Client: The site on this Chloroflexota histidine kinase is helical, with greasy side chains lying among hydroxyls, amides and acids. How does a nanobody cover the greasy parts without burying polar groups unpartnered?

Target: MPNIDQATFDNLKQMSGEDFINELIDTCLEDAPKLVMELRAALAAQDSDSFRRAAHSLKSNAATFGALGVAELAKELETLGRENRLTDAGNRLTVLDEAVKSACSELRGLKS

Starting nanobody: EVQLVESGGGLVQAGGSLRLSCVASGILDDFFLLAWYRQPPGNERDWVATIIMGKTRYADSVKGRFTVSRDNAKNTLYLQMNSLEPEDTATYYCWDWNNNIWGQGTLVTVSS

Backbone model:
Amino acid sequence: MPNIDQATFDNLKQMSGEDFINELIDTCLEDAPKLVMELRAALAAQDSDSFRRAAHSLKSNAATFGALGVAELAKELETLGRENRLTDAGNRLTVLDEAVKSACSELRGLKS
Amino acid sequence: EVQLVESGGGLVQAGGSLRLSCVASGILDDFFLLAWYRQPPGNERDWVATIIMGKTRYADSVKGRFTVSRDNAKNTLYLQMNSLEPEDTATYYCWDWNNNIWGQGTLVTVSS
Repeated sequence: MPNIDQATFDNLKQMSGEDFINELIDTCLEDAPKLVMELRAALAAQDSDSFRRAAHSLKSNAATFGALGVAELAKELETLGRENRLTDAGNRLTVLDEAVKSACSELRGLKS
Repeated sequence: EVQLVESGGGLVQAGGSLRLSCVASGILDDFFLLAWYRQPPGNERDWVATIIMGKTRYADSVKGRFTVSRDNAKNTLYLQMNSLEPEDTATYYCWDWNNNIWGQGTLVTVSS
């Protein structure tokens, strides 16, 4: 089962163009792991506002590229940050990290 | 409901400059694909410029003369138009691809 929704990605590719899509993928591949690291740091610091912001950014990034499973996980984390409920995170960051790695691997394969 | 409102259009002499603004009622995100389009009188809507994740692209006809930018704190997308030519006369629209929302347009008239 693909981690990247092909219809979403193809639409982005159409709108951005062939050469531009590769630049966007490279930026996503760099940014998504950094956002996971920011989530981990904010959790360790119990910084709900930083946690919420990083989760929001990851949600938006993932949705734009069609990583809809990642976007849903990030949305849950954003809610925890907004509600100042970081102690309820459980293993969600571990699950998210694995989902991000899988989505990034698939995106890398979509480069031309 | 998210809305986009363009402003800054008007009558300008050839060789002049204008800056268009597009204000969103909701939050704009760096990861959203935002674009300017224009519709010359009696013609179809043509792509002008795109901005996403700090990357920009321009139609050949405006490259070097127009600059797209964004200010996320103000939820605003800008189009700086320099060295205007009569052929730039059009209604200019901003577009949020992620939400599929168009503004209602702002008219730019460039007189010779």

Consultant: Every structure and outcome here is a prediction, with no binding measurements behind it. Numbering is sequential along each chain, without an antibody scheme, and substitutions are always in the binder.

Initially, CDR1 meets the target's Met15, His56, Ser57, Ser60, Asn61 and Thr64. CDR2 covers target Phe20, Leu24, Thr27, Cys28 and Phe65, while CDR3 reaches target Asn11, Leu12, Met15 and Thr64.

Client: Do Ile52 to Tyr, Met53 to Ser and Trp97 to Tyr do anything to binding?

Consultant: Yes, they are predicted to weaken it. In CDR2, Tyr52 hydrogen-bonds to target Asn61, while Ser53 trades methionine's contacts with target Thr27, Cys28 and Phe65 for a hydrogen bond to target Asp31. In CDR3, Tyr97 gains target Thr64 but loses Asn11. Lost nonpolar cover may outweigh the new bonds. The starting design remains the running best.

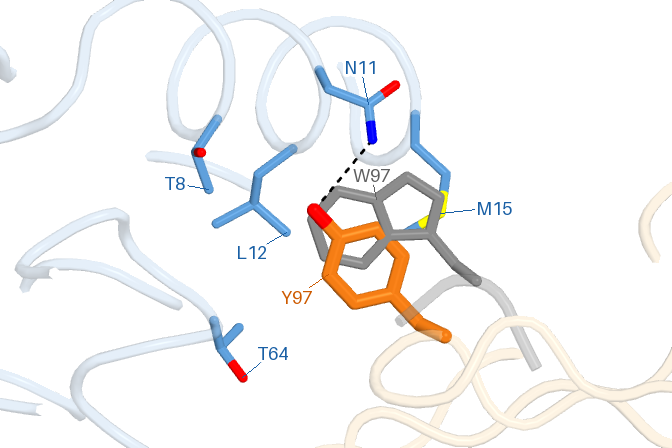
Trp97 to Tyr near target Asn11, Leu12, Met15 and Thr64, with the old side chain gray, the new one orange and target residues blue. Each close-up shows one of several predicted models, with close polar atoms joined by dashes; some don't hold up in repeat predictions, and the text doesn't count them.

Client: Is the design with Asp29 to Phe, Leu33 to Asp and Thr56 to Ser a better binder than the running best?

Consultant: No, it is predicted to be far poorer. In CDR1, Phe29 cannot make aspartate's hydrogen bonds to target His56 and Ser60, and Asp33 leaves target Met15 for Thr64. Ser56, like threonine, only grazes target Phe20. The binder shifts, perhaps because both CDR1 positions now have mismatched polarity.

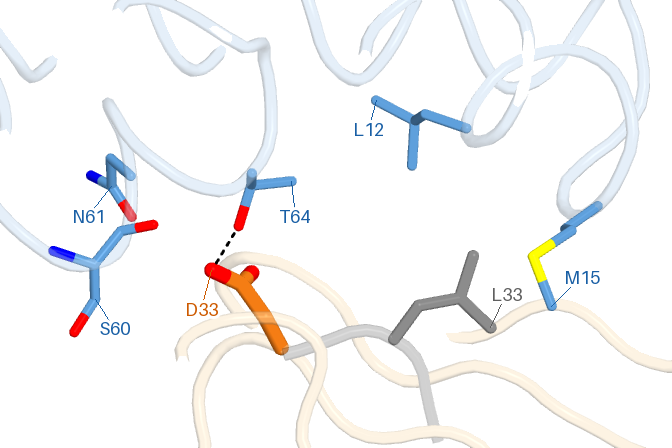
Leu33 to Asp near target Leu12, Met15 and Thr64.

Client: I'm worried that Leu33 to Val, Thr56 to Val and Trp97 to Tyr might wreck binding. Should I be?

Consultant: Binding is predicted to worsen, though not drastically. The shorter Val33 touches target Thr64 instead of Met15, and Val56 makes no lasting contact. Tyr97 hydrogen-bonds to the target's Thr8 backbone but loses Asn11 and Leu12. Smaller side chains probably cover this patch less well.

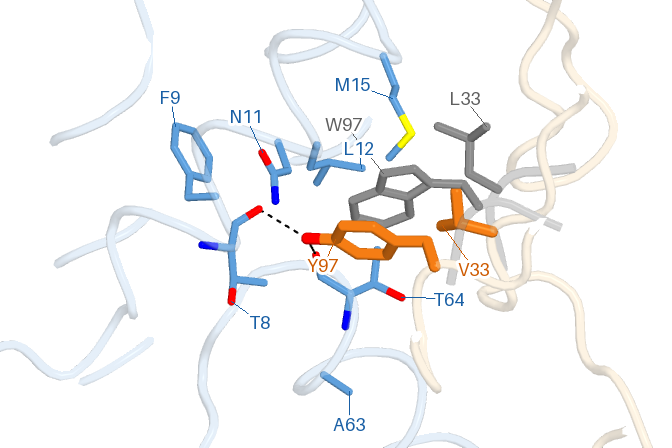
Trp97 to Tyr and Leu33 to Val near target Thr8, Leu12, Met15 and Thr64.

Client: Would you expect Met53 to Ser, Gly54 to Arg and Trp97 to Tyr to loosen the binder's hold?

Consultant: Yes, the modelled hold loosens. Arg54 forms a salt bridge with target Asp31, where glycine had no steady contact. But Ser53 gives up target Cys28 and Phe65, and Tyr97 loses target Leu12 while hydrogen-bonding to Asn11. The charge pair apparently cannot compensate.

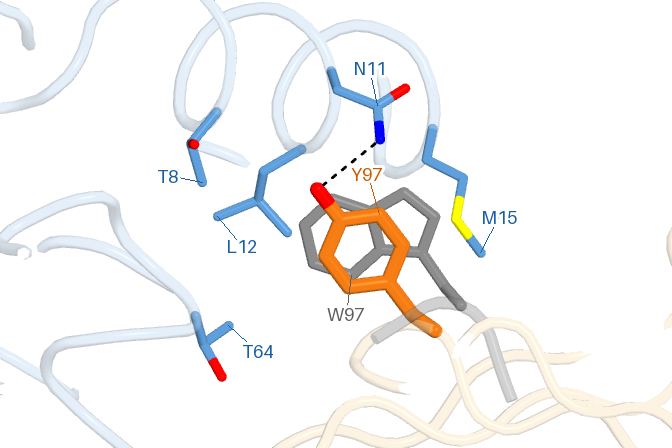
Trp97 to Tyr near target Asn11, Leu12 and Met15.

Client: Do Phe32 to Asn, Ile52 to Tyr and Gly54 to Arg affect binding at all?

Consultant: Yes, they are predicted to strengthen it, and this becomes the running best. Isoleucine touched target Phe20 and Leu24; Tyr52 spans target Leu24, Thr27, Thr64 and Phe65 and hydrogen-bonds to Asn61. A ring with a hydroxyl suits such mixed surface. Asn32 only brushes the target and Arg54 has no steady partner, so tyrosine is the likeliest contributor, though it isn't tested alone.

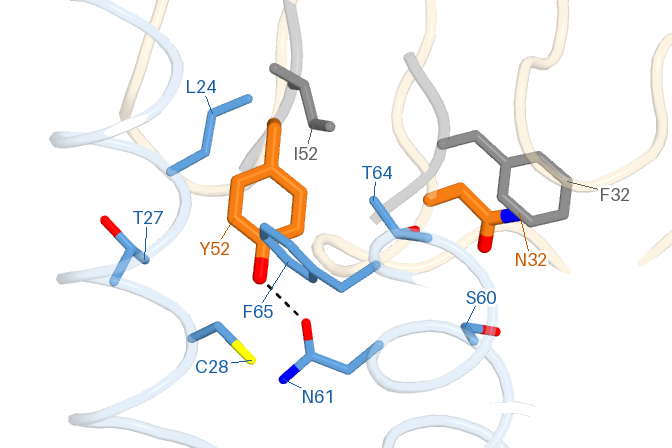
Ile52 to Tyr and Phe32 to Asn near target Leu24, Thr27, Ser60, Asn61, Thr64 and Phe65.

Client: Does the design with Tyr52 to Arg and Met53 to Tyr beat the running best?

Consultant: No, its predicted binding is much poorer. Arg52 keeps the bond to target Asn61 but loses Thr27 and Thr64, and it puts a charge beside the target's greasy Leu24 and Phe65. Tyr53 lies against target Asp31 instead of Thr27. That hydrogen bond alone seems insufficient.

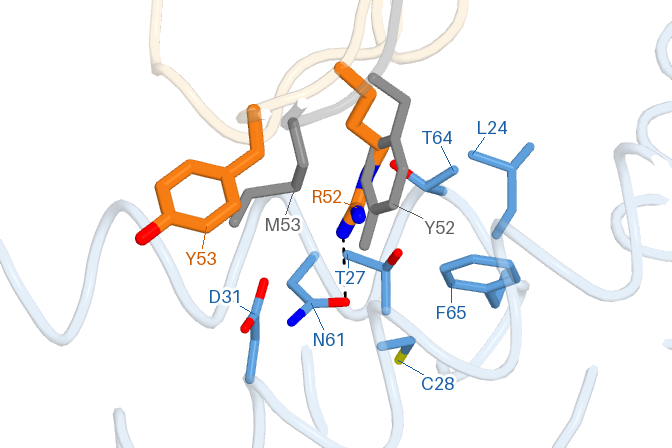
Tyr52 to Arg and Met53 to Tyr near target Leu24, Thr27, Asp31, Asn61 and Phe65.

Client: Should I worry about Asn32 to Phe with Trp97 to Tyr?

Consultant: Yes, binding is predicted to worsen sharply, and the binder's placement becomes too uncertain to describe new contacts. In the running best, Trp97 covers target Asn11, Leu12, Met15 and Thr64 and hydrogen-bonds to the Thr64 backbone. Phe32 merely restores a starting residue, so I suspect the loss of tryptophan.

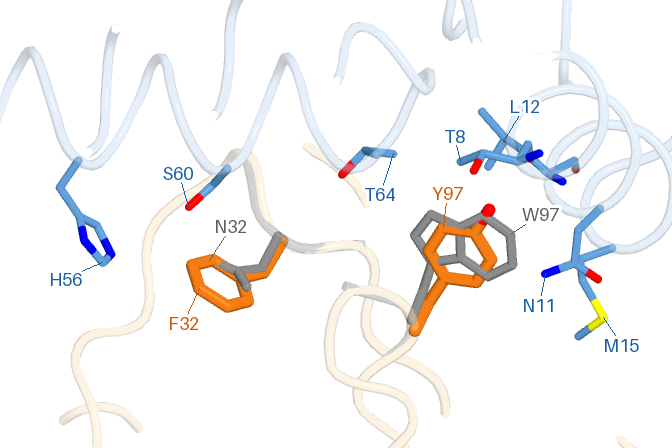
Trp97 to Tyr and Asn32 to Phe near target Leu12, Met15, Ser60 and Thr64.

Client: Would Thr56 to Tyr, Trp97 to Leu and Asn98 to Phe loosen the hold?

Consultant: Yes, greatly in the prediction, which finds no dependable binding position. Leucine lacks tryptophan's broad ring and NH donor. Phenylalanine's side chain cannot hydrogen-bond, whereas Asn98 bonds to target Thr64 and the Ser60 backbone. Either loss could matter, as could the added bulk at binder position 56.

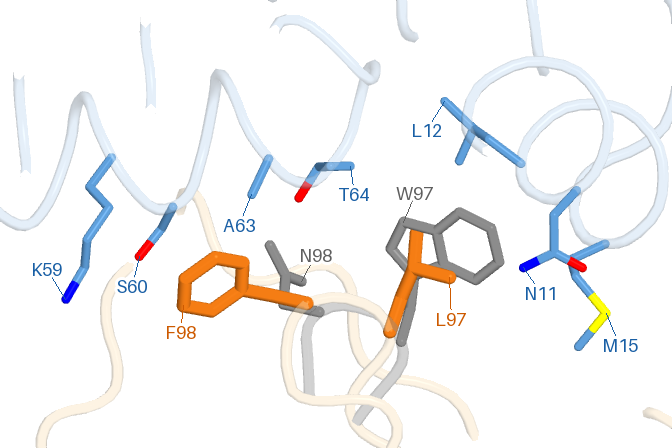
Trp97 to Leu and Asn98 to Phe near target Leu12, Met15, Ser60 and Thr64.

Client: Do Lys55 to Phe and Thr56 to Tyr change binding?

Consultant: Yes, they are predicted to weaken it greatly, with no reliable placement. Lys55 lay against target Phe20 and Glu23, and binder Thr56 only skimmed Phe20. Adjacent rings might crowd this part of CDR2, but there are no trustworthy new contacts to confirm that.

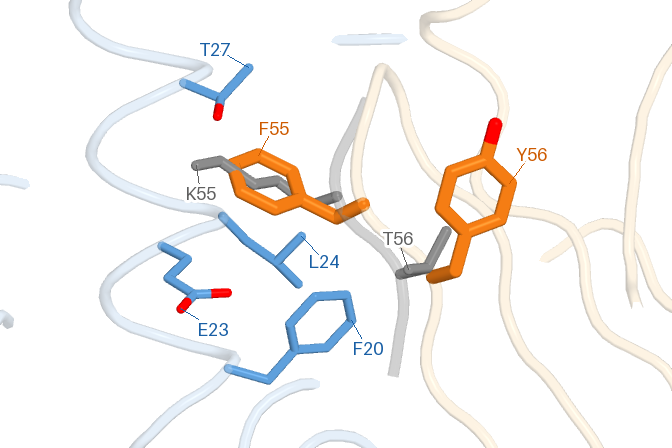
Lys55 to Phe and Thr56 to Tyr near target Phe20, Glu23 and Leu24.

Client: Is the design with Asp29 to Leu and Trp97 to Ile better than the running best?

Consultant: No, it is computed to be far poorer, and where it sits is unresolved. Neither new side chain can hydrogen-bond, so Asp29's link to target Ser57 and Trp97's link to the target's Thr64 backbone cannot be reproduced. Greasiness alone appears inadequate for this pair.

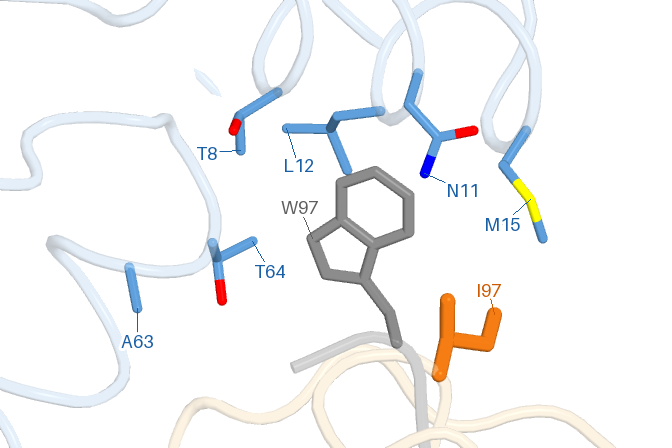
Trp97 to Ile near target Asn11, Leu12, Met15 and Thr64.

Client: Might Met53 to Leu and Lys55 to Leu wreck binding?

Consultant: No, they are predicted to enhance it, making this the running best. Leu55 keeps lysine's contacts with target Phe20 and Glu23 and adds Leu24. Leu53 keeps target Thr27 and adds Asp31. An uncharged, branched side chain plausibly suits the target's Phe20 and Leu24 better than lysine, though either substitution could be responsible.

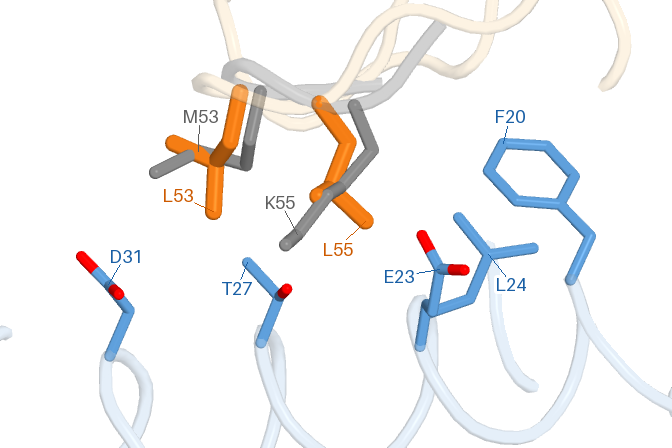
Lys55 to Leu and Met53 to Leu near target Phe20, Glu23, Leu24, Thr27 and Asp31.

Client: Would you expect Leu55 to Asn, Trp97 to Phe and Asn98 to Asp to loosen its grip?

Consultant: Yes, the predicted grip is far looser. Asn55 hydrogen-bonds to target Thr27 but places an amide against the target's greasy Phe20 and Leu24. Phe97 loses target Met15 and the Thr64 backbone bond. Asp98 still bonds to target Thr64 but loses the Ser60 backbone, probably because a carboxylate cannot donate to a carbonyl.

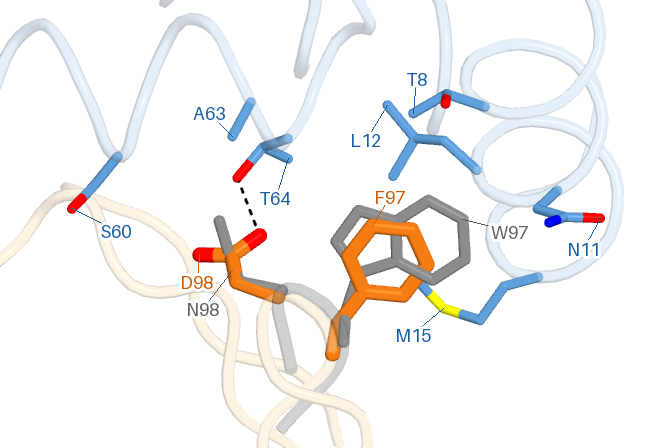
Trp97 to Phe and Asn98 to Asp near target Met15, Ser60 and Thr64.

Client: Do Phe31 to Tyr, Leu53 to Ser and Asn100 to Asp do anything to binding?

Consultant: Yes, they strengthen predicted binding, and this becomes the running best. The binder's Tyr31 retains phenylalanine's contacts, including target Leu35, Ser57, Ser60 and Asn61, and adds a hydrogen bond to target Asp31. Ser53 hardly reaches the target, and binder position 100 has no steady contact either way. The new hydroxyl bond is a plausible cause. The gain also suggests that binder position 53 needn't be greasy in this design.

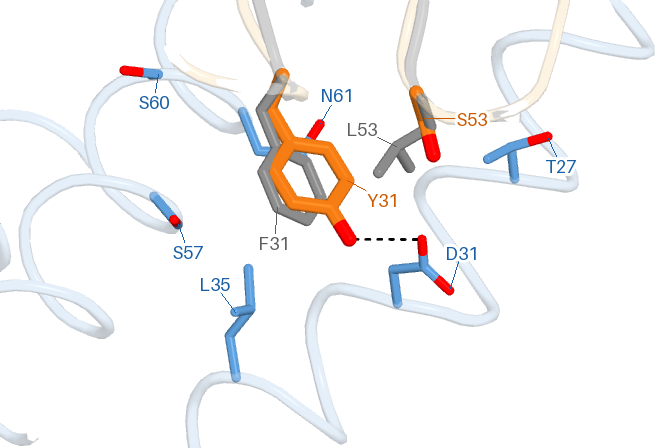
Phe31 to Tyr and Leu53 to Ser near target Thr27, Asp31, Leu35, Ser57 and Asn61.

Client: Is the design with Tyr52 to Leu and Asn98 to Ser the better binder?

Consultant: No, it is predicted to fall far short of the running best. Leu52 retains only target Leu24, losing Thr27, Thr64, Phe65 and the Asn61 bond. Ser98 still hydrogen-bonds to target Ser60 and Thr64, which points toward the missing tyrosine, although binder Asp29 also loses contacts.

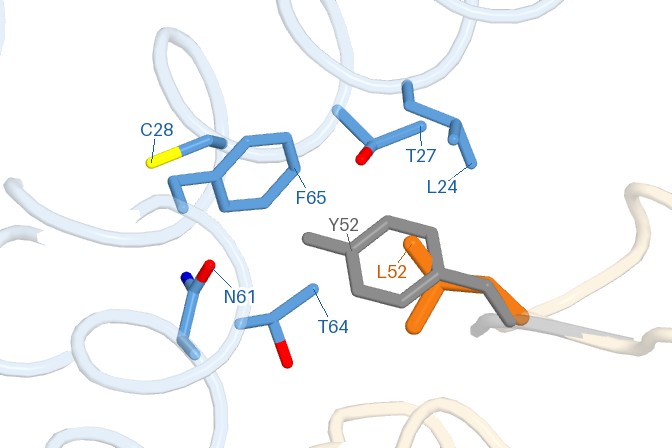
Tyr52 to Leu near target Leu24, Thr27, Asn61, Thr64 and Phe65.

Client: Should Asp29 to Gln and Leu33 to Ile worry me?

Consultant: Yes, binding is expected to worsen greatly. Gln29 hydrogen-bonds to target Ser60 but gives up His56 and Ser57. Ile33 keeps target Met15 and Leu24 and adds Thr64, while binder Tyr52 loses its Thr64 contact and Trp97 its backbone bond there. Even conservative substitutions may disturb neighbors around this threonine.

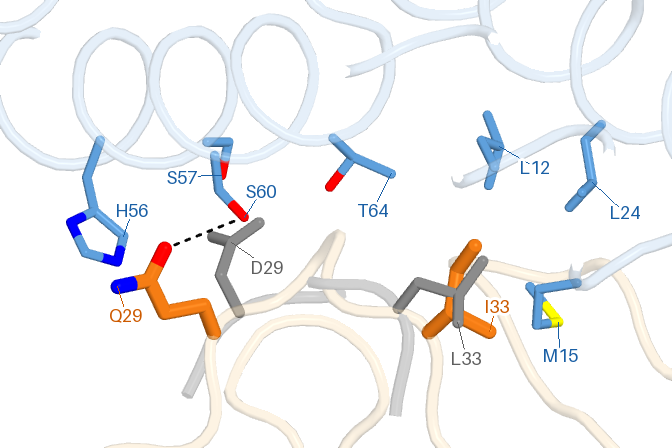
Leu33 to Ile and Asp29 to Gln near target Met15, Leu24, His56, Ser57, Ser60 and Thr64.

Client: Would Leu33 to Thr, Ser53 to Asn and Arg57 to Thr loosen the hold?

Consultant: Yes, the modelled hold is much weaker, with no dependable placement. Leu33 covered target Met15 and Leu24, and binder Arg57 rested against target Phe20; short, polar threonines probably replace neither. Ser53 had little contact to lose.

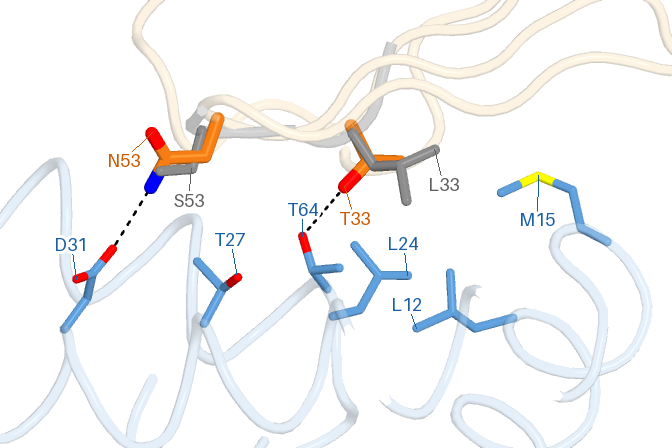
Leu33 to Thr and Ser53 to Asn near target Met15, Leu24, Thr27 and Asp31.

Client: Which design is best overall?

Consultant: The one carrying Phe31 to Tyr, Phe32 to Asn, Ile52 to Tyr, Met53 to Ser, Gly54 to Arg, Lys55 to Leu and Asn100 to Asp. It is predicted to bind far better than the start, with a confidently modelled interface.

Its sequence: EVQLVESGGGLVQAGGSLRLSCVASGILDDYNLLAWYRQPPGNERDWVATIYSRLTRYADSVKGRFTVSRDNAKNTLYLQMNSLEPEDTATYYCWDWNNDIWGQGTLVTVSS

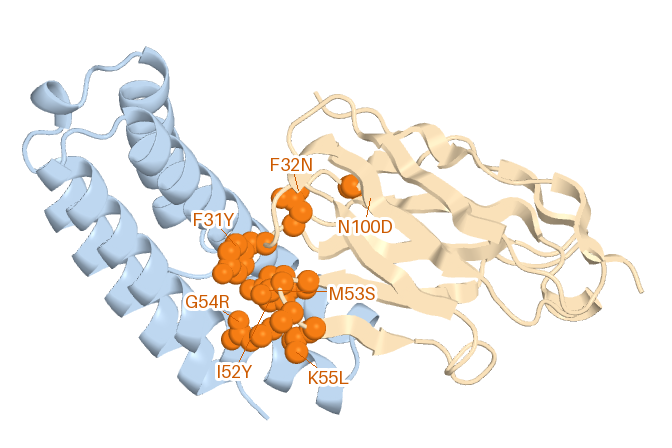
The final complex, with the target pale blue, the binder pale orange and side chains that differ from the start as orange spheres.

Client: So what does this target want from a binder?

Consultant: The predictions favor aromatics that also hydrogen-bond: binder Tyr31 reaching target Asp31, Tyr52 spanning target Leu24 and Phe65 while bonding to Asn61, and Trp97 covering target Leu12 and Met15 while bonding to the Thr64 backbone. They favor leucine at binder positions 33 and 55, over target Met15, Leu24 and Phe20, with binder Trp95 and Arg57 adding cover.

On the polar surface, they favor binder Asp29 at target Ser57 and a hydrogen-bond donor such as Asn98 at target Ser60 and Thr64. In the best design, binder Asn32 also bonds to target Ser60, and Arg54 pairs with target Glu30 and Asp31.

They disfavor replacing binder Trp97, Tyr52, Leu33 or Asp29, putting tyrosine at binder position 56, and trading nonpolar cover for isolated polar bonds. Because every design combines substitutions, each single-position preference remains an inference.